A nanobody against an mRNA interferase

We start with a nanobody that sits with its CDR2 loop and neighbouring framework against a largely hydrophobic patch of its target, the mRNA interferase from endosymbiont GvMRE of Glomus versiforme. All structures and binding changes here are computed, and none has been confirmed by measurement.

The target: MVKMKKSNKDNVRSTVSKGEVYWFDPLKKTEENVSPLVVILSGKVHNKFSSNVIFNTASSQNVETVRKFFEVACEIANKKIKVSASVIHMLRKKTFLEKAIYLGELRPEKVKEINEKIKLILDLD

The starting nanobody, numbered sequentially along the chain: QVQLQESGGGLVQAGGSLRLSCAASGNLGGSDATGWYRQAPGKEREFVAGIIDSFTAYADSVKGRFTISRDNAKNTVYLQMNSLKPEDTAVYYCAAHRELVGESYWGQGTQVTVSS

The predicted pose of the binder on its target:
């Protein structure tokens, strides 16, 4: 009956990219509970070679009040969010991808702003 | 404390539609994530759809067929299910996660049965 050589469900994401925004299911049990809105912080080399991903949390609440040194006002799908650069999480990539639903990607200038906040927060040069 | 009550489940023919409701008692705001999960017999509970403020997320298996929405005035979240398939047969649970207190709440579940 079915002539297909493989499942239609083969389109599973296998990696992430810095600046991508995800719905991270807060209700599926894992080692860590995080905000349902997250932004990938880890860079290209880490995302390709590590078994882990690193990300910031974001909020859709109180987006008009941004903490100058710790938060970045962003927009995704024409909706405002603010990214908490000081809230950093790490999870195994496989676990993350099982819970995460892709929502979109931040503009490059917003990713740069987040990076500048990270440098300040971590006392980097 | 938050209590969640699902309603709207039932028996429907394939291709049909149902609308599930999840009424919350207690303080559950737009910043709290609310979602629908389902569990078919012998399977693990799986994510169906979630909402926080105006952001929505859907499992790939239901995208384009199901729509989650929220009525903050009624403290109620809805799941509109269209183009139902026998594979959608499951107990559907409403669930919420309150970030400020780190607590999760589950409803009792409502049965959805889709017949050929």
């Amino acid at each position: 009956m079915v002539k297909m050589k493989k499942s239609n469900k083969d389109n599973v994401r296998s990696t992430v990219s810095k600046g991508e925004v995800y719905w991270f299911d807060p209700l599926k049990k894992t080692e860590e509970n995080v905000s349902p809105l997250v932004v990938i912080l880890s860079g290209k080399v880490h995302n390709k070679f590590s078994s882990n991903v690193i990300f910031n949390t974001a909020s859709s609440q109180n987006v008009e009040t941004v903490r100058k040194f710790f938060e970045v006002a962003c927009e995704i799908a024409n909706k405002k969010i603010k990214v908490s650069a000081s809230v950093i999480h790490m999870l195994r990539k496989k676990t993350f991808l099982e819970k995460a639903i892709y929502l979109g990607e931040l503009r490059p200038e917003k990713v740069k702003e987040i990076n500048e906040k990270i440098k300040l927060i971590l006392d980097l040069d | 404390q938050v209590q969640l009550q699902e309603s709207g489940g039932g028996l429907v023919q394939a291709g049909g539609s149902l609308r599930l409701s999840c009424a919350a008692s207690g303080n559950l705001g737009g910043s709290d994530a609310t979602g629908w999960y389902r569990q078919a017999p012998g399977k693990e509970r799986e994510f169906v759809a979630g909402i926080i403020d105006s952001f929505t997320a859907y499992a790939d298996s239901v995208k384009g067929r199901f729509t989650i929405s929220r009525d903050n005035a009624k403290n109620t979240v809805y799941l509109q299910m269209n183009s139902l398939k026998p594979e959608d047969t499951a107990v559907y649970y409403c669930a919420a996660h309150r970030e400020l207190v780190g607590e999760s709440y589950w409803g009792q579940g409502t049965q959805v049965t889709v017949s050929s």

In CDR2, the binder's I52 rests against target W23, P36 and L37, its F55 lies among target L37, S60, I76, K79 and I81, and its D53 hydrogen bonds to target S60 and Q61. Binder Y37 hydrogen bonds to target D25 and joins binder A95, H97 and W106 around target L27. This is our first template, the design each mutant is built from and compared with until one outranks it. Substitutions are always in the binder.

Do G to T at position 30, G to W at position 50 and Y to W at position 58 make a stronger binder? No, a weaker one is predicted. The original residues, in CDR1 and CDR2, only graze target Q61, W23 and I101, respectively. The mutant cannot be placed reliably, so any reason is a guess, but tryptophan may need room that glycine 50 does not leave.

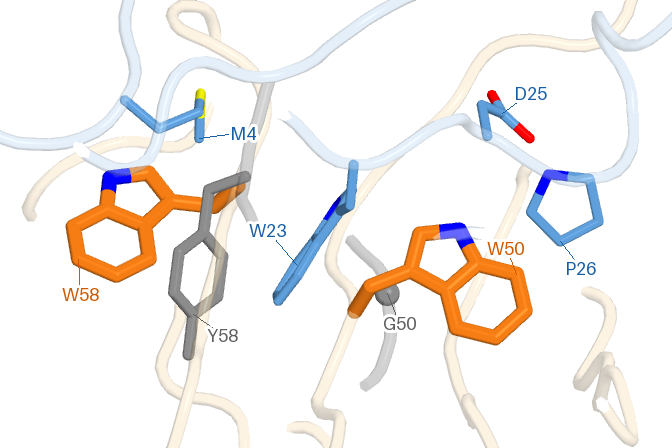
G to W at 50 and Y to W at 58 near target W23, D25 and P26, with old side chains gray, new ones orange and target residues blue. Throughout, dashed lines are the polar contacts of just the one model drawn; the discussion ignores those that don't recur across predictions.

Would G to N at position 30, G to L at position 50 and H to F at position 97 mature affinity? No, they are expected to erode it. Binder H97, in CDR3, leans on target P26 and L27. Phenylalanine keeps a ring there but loses polarity, and position 50 again gains bulk. The pose is uncertain, and we cannot separate these effects.

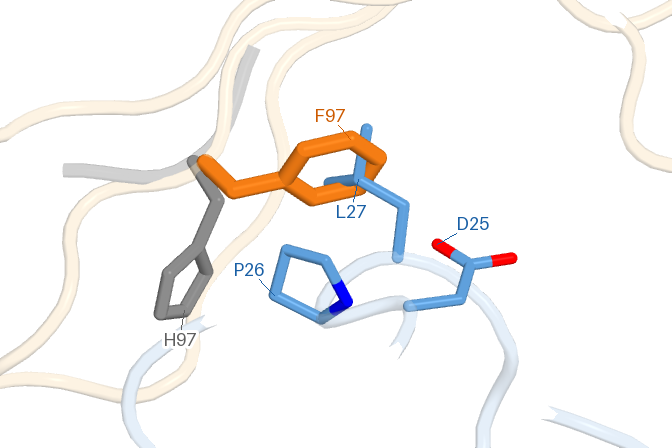
H to F at 97, laid onto the template's pose, with target D25, P26 and L27.

Are A to G at position 33, I to V at position 51 and F to D at position 55 a gain or a loss? Seemingly a loss, by prediction, with no dependable pose. Glycine removes the CDR1 methyl group that meets target W23 and P36, while position 51 hardly reaches W23. Aspartate brings a charge among target L37, I76 and I81, which is plausibly costly even with K79 nearby.

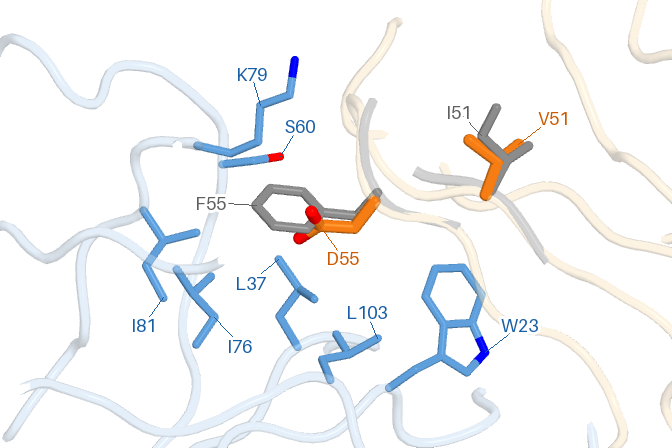
F to D at 55 and I to V at 51, laid onto the template's pose, with target W23, L37, I76, K79 and I81.

Do I to W at position 52 and E to I at position 99 make the binder stickier? No, less sticky in the model. Tryptophan enlarges the side chain facing target W23, P36 and L37, and isoleucine removes a CDR3 charge beside target S35. No trustworthy pose emerges to show which matters.

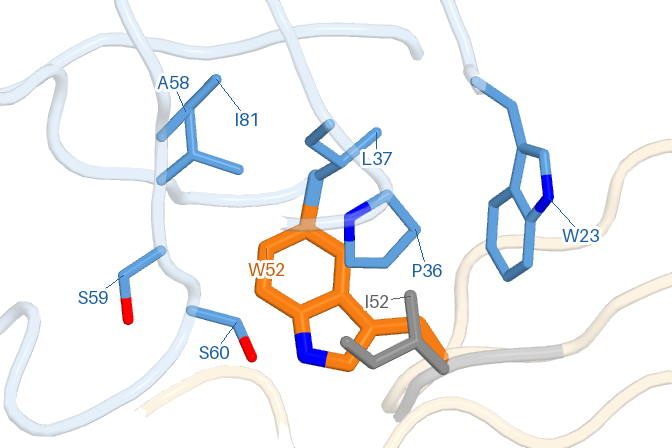
I to W at 52 with target W23, P36, L37, S59 and S60.

Judge G to L at position 50, T to I at position 56 and Y to R at position 58: does predicted binding drop? Yes, it drops, and the pose is doubtful. These CDR2 positions only brush target W23, L103 and I101, respectively. Every mutant that enlarges glycine 50 has lost, which suggests tight space, though other substitutions always came along.

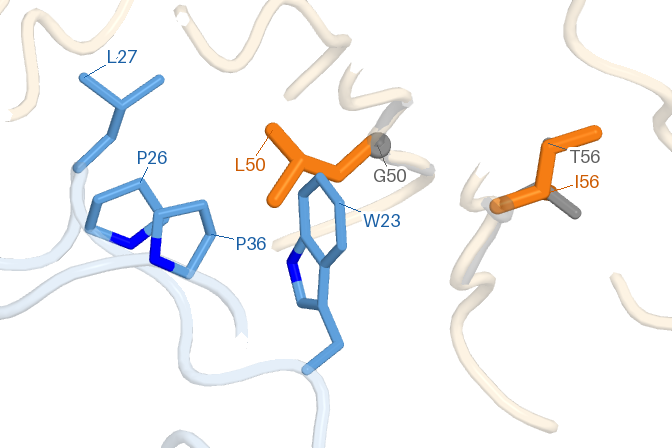
G to L at 50 and T to I at 56, laid onto the template's pose, with target W23, P26, L27 and P36.

Do G to H at position 30, F to I at position 55 and T to W at position 56 give a stronger binder? Yes, it is predicted to be stronger. Binder H30 finds no lasting partner, W56 still only skims target L103, and I55 keeps just L37 and K79 of the phenylalanine's neighbours. Binder D53 also loses its hydrogen bond to target S60. These contacts do not explain the gain, but the mutant becomes the template.

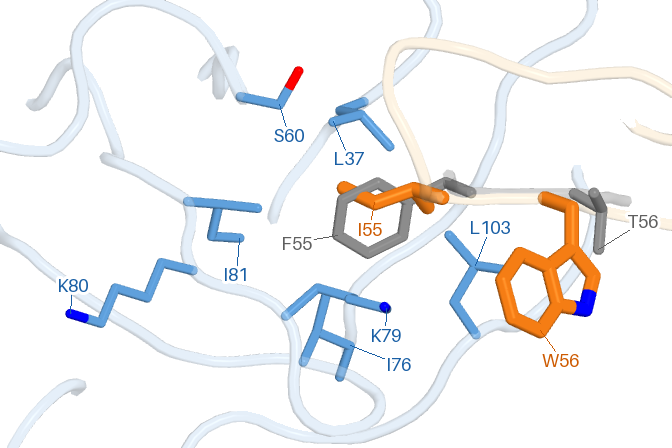
F to I at 55 and T to W at 56 with target L37, I76, K79, I81 and L103.

Would D to F at position 53 and S to D at position 54 mature affinity? No, the prediction is a severe erosion, without a reliable pose. In this template, binder D53 lightly touches target S60 and binder S54 rests against target K79. Aspartate might suit a lysine, but a bulky ring may fit poorly by the polar S60 and Q61.

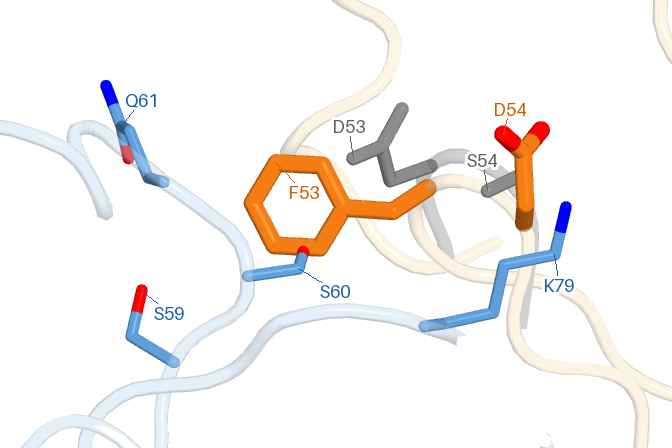
D to F at 53 and S to D at 54, laid onto the template's pose, with target S59, S60, Q61 and K79.

Are A to V at position 33, I to W at position 52 and W back to T at position 56 a gain or a loss? A gain, the model says. Binder V33 adds target P26 to W23 and P36. Binder W52 keeps target W23 and L37 and extends to P36, S59 and Q61, while T56 remains marginal. Binder D53 regains its bond to target S60 and I55 reaches W23, although binder S31, S54 and E99 each give up a contact. Fuller packing around target W23 probably helps. The same tryptophan lost earlier alongside I99, so context matters. This is the new template.

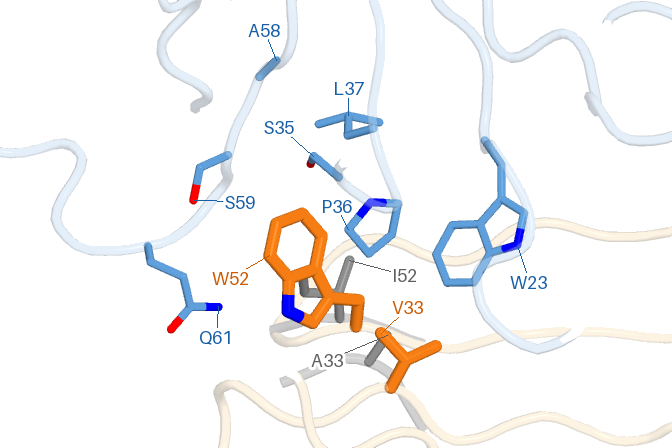
I to W at 52 and A to V at 33 with target W23, P36, L37, S59 and Q61.

Do S to K at position 54, Y to Q at position 58 and H to F at position 97 make it stickier? No, it is modelled as far less sticky, and its placement is uncertain. Lysine brings a positive charge near target K79, glutamine removes a ring near target I101, and phenylalanine again replaces the histidine against target P26 and L27. Charge repulsion is one possible cause.

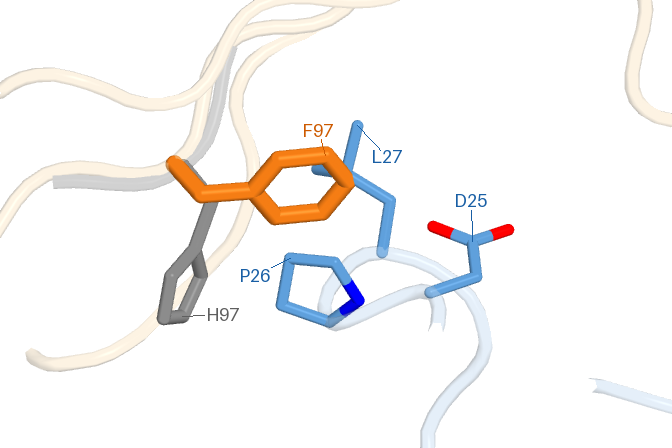
H to F at 97, laid onto the template's pose, beside target D25, P26 and L27.

Judge H to S at position 30 and D to G at position 53: does binding drop? No, it is predicted to climb. Binder H30 had come to bond with target Q61 through both side chain and backbone, and serine keeps only the backbone bond. Glycine gives up the aspartate's bond to target S60, but binder W52 now lies against that serine. Perhaps trimming these side chains lets the tryptophan settle closer. We carry both substitutions into the template.

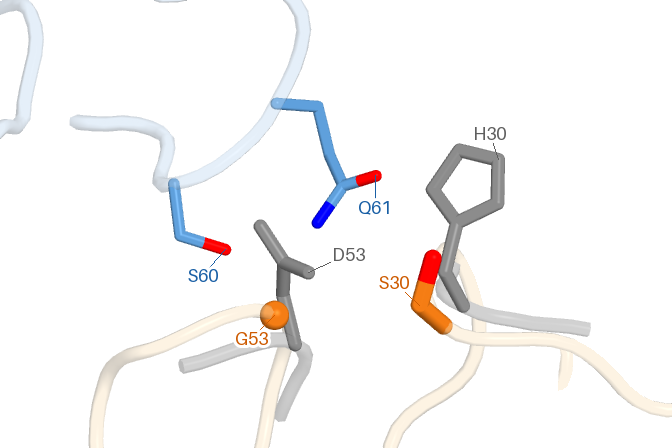
D to G at 53 and H to S at 30 with target S60 and Q61.

Do T to M at position 34, H to Y at position 97 and E to I at position 99 make a stronger binder? No, a much weaker one is expected, with no secure pose. Binder T34, in CDR1, has no regular target partner. Binder H97 meets target P26 and L27, and E99 now meets P36. Bulk at 97 or lost charge at 99 could contribute.

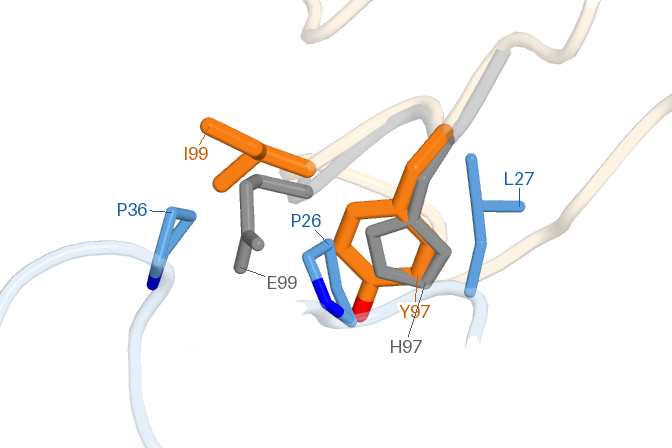
H to Y at 97 and E to I at 99, laid onto the template's pose, with target P26, L27 and P36.

Would E to I at position 99 and L to A at position 100 mature affinity? No, computed affinity falls sharply and the pose is unreliable. Binder L100, in CDR3, holds no persistent contact, so suspicion falls on replacing E99 beside target P36. Isoleucine there has appeared only in losing mutants, although the leucine could matter to the loop's shape.

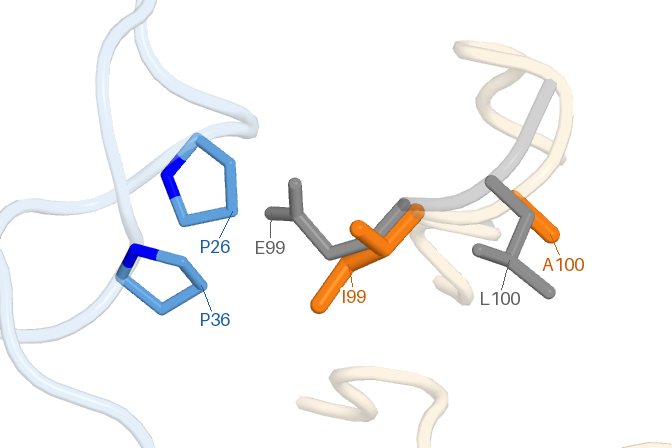
E to I at 99 and L to A at 100, laid onto the template's pose, with target P26 and P36.

Are V to I at position 33, I to R at position 55 and A to Y at position 57 a gain or a loss? A large predicted loss, with no convincing pose. All three positions touch target W23, and all grow, so crowding is plausible. Binder I55 also now meets target L37, S60, K79 and I81, where arginine would put a positive charge among hydrophobic groups and beside a lysine.

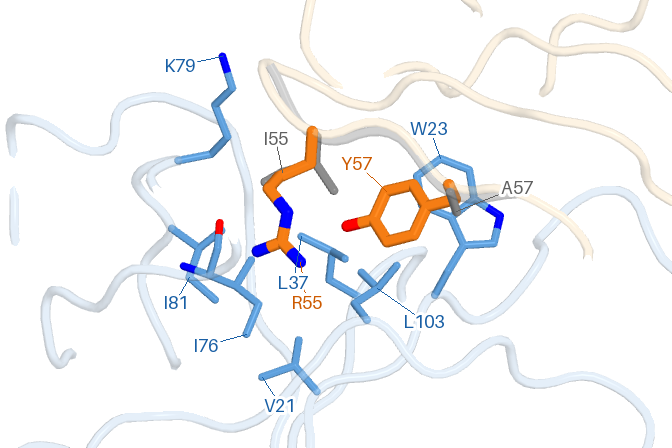
I to R at 55 and A to Y at 57, laid onto the template's pose, with target W23, L37, K79 and I81.

Do W to S at position 52, H to Y at position 97 and E to V at position 99 make it stickier? No, less sticky by prediction. Serine keeps target W23 and the tryptophan's backbone bond to S60, and adds another bond to S60, but gives up packing against P36, L37, S59, S60 and Q61. Binder Y97 preserves the histidine's contacts, V99 lets go of target P36, and binder S31 picks up Q61. The new bond seemingly cannot repay the lost packing.

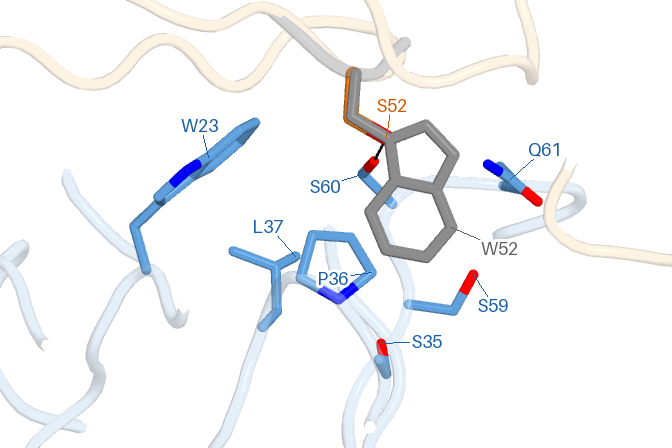
W to S at 52 with target W23, P36, L37, S59, S60 and Q61.

Judge S to D at position 31, W to Q at position 52 and Y to R at position 58: does predicted binding drop? Yes, steeply. Binder D31, in CDR1, gains a backbone bond to target Q61 as S30 loses its own. Binder Q52 adds a bond to target S60 but packs only against W23 and P36. Binder R58 stays peripheral, and E99 leaves target P36. Again, polar bonds appear a poor substitute for the broad ring.

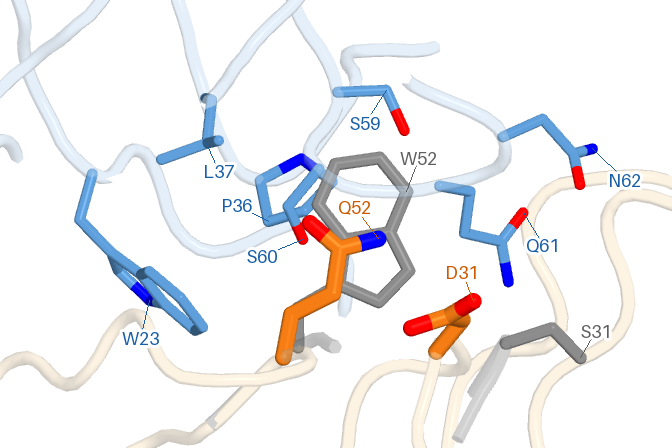
W to Q at 52 and S to D at 31 with target W23, P36, L37, S60 and Q61.

Do W to I at position 52, S to D at position 54 and H to Y at position 97 give a stronger binder? No, a weaker one in the model. Isoleucine retains only target W23 and P36, losing even the backbone bond to S60, and binder I55 slips from W23 and S60. Binder D54 meets target K79, S31 gains Q61, and Y97 keeps the histidine's partners. Position 52 seems to need breadth as well as hydrophobicity.

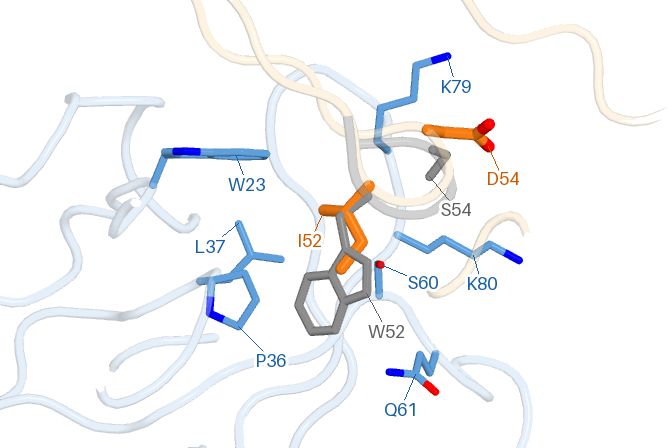
W to I at 52 and S to D at 54 with target W23, P36, L37, S60 and K79.

Would W to N at position 52, S to E at position 54 and A to W at position 57 mature affinity? No, they are predicted to erode it badly, and the pose is in doubt. Asparagine probably cannot span the surface the tryptophan covered, while a new ring at 57 may crowd target W23. Any attraction between glutamate and target K79 appears insufficient.

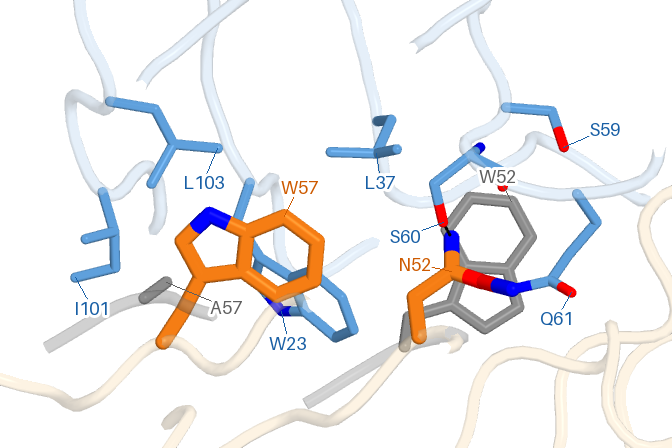
W to N at 52 and A to W at 57 with target W23, L37, S60, I101 and L103.

Are I to L at position 55 and S to R at position 104 a gain or a loss? A heavy loss, as computed. In CDR3, where serine only grazed target L27, arginine lies against it, forms a salt bridge with D25 and bonds to the backbone of P26. But the binder shifts, and L55 keeps only target L37 and K79. Binder R45 gains target L27, while S30, V33 and A95 lose Q61, P26 and L27, respectively. An attractive salt bridge may come at the expense of the overall fit, though either substitution could drive the shift.

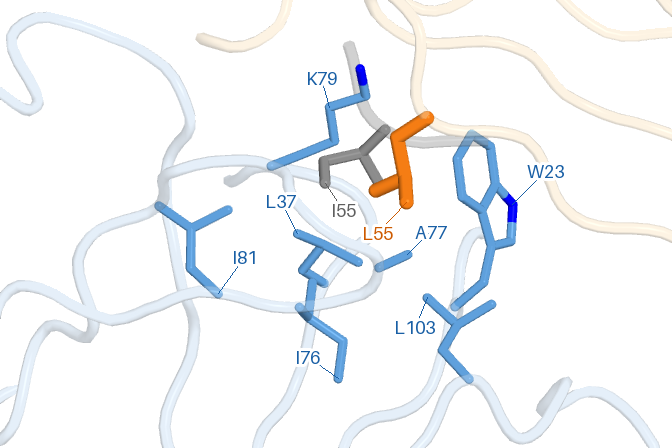
I to L at 55 with target W23, L37, I76, K79 and I81.

The best design carries S30, V33, W52, G53 and I55. It has a confidently modelled interface and is predicted to bind far better than the start: QVQLQESGGGLVQAGGSLRLSCAASGNLGSSDVTGWYRQAPGKEREFVAGIWGSITAYADSVKGRFTISRDNAKNTVYLQMNSLKPEDTAVYYCAAHRELVGESYWGQGTQVTVSS

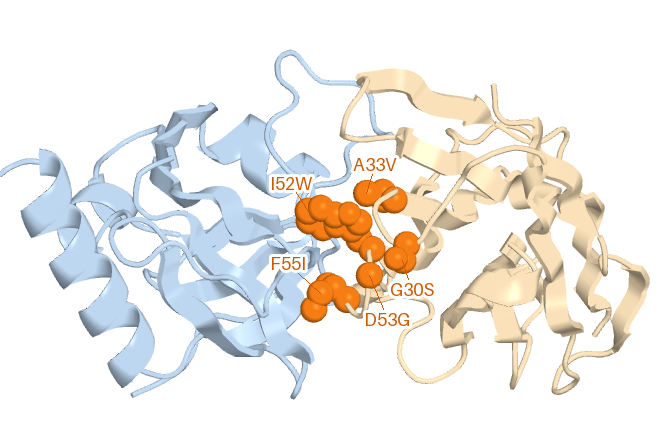
The final complex, target pale blue and binder pale orange, with side chains that differ from the start as orange spheres.

What does this target want? The predictions favor hydrophobic cover around its W23, P36 and L37: a broad tryptophan at binder position 52, valine at 33 and isoleucine at 55, supported by F47 and a small A57. Beside target S60 and Q61, they favor small residues at binder positions 30 and 53, with hydrogen bonds made by the backbones of S30 and W52. Every template keeps binder Y37 for target D25, the group of A95, H97 and W106 around target L27, and glutamate at 99.

The predictions disfavor bulk at binder positions 50 and 57, charge at 54 or 55, larger rings at 97, hydrophobic replacements at 99, and trading the ring at 52 for extra hydrogen bonds. Because substitutions always came in groups, these preferences are inferences from combinations.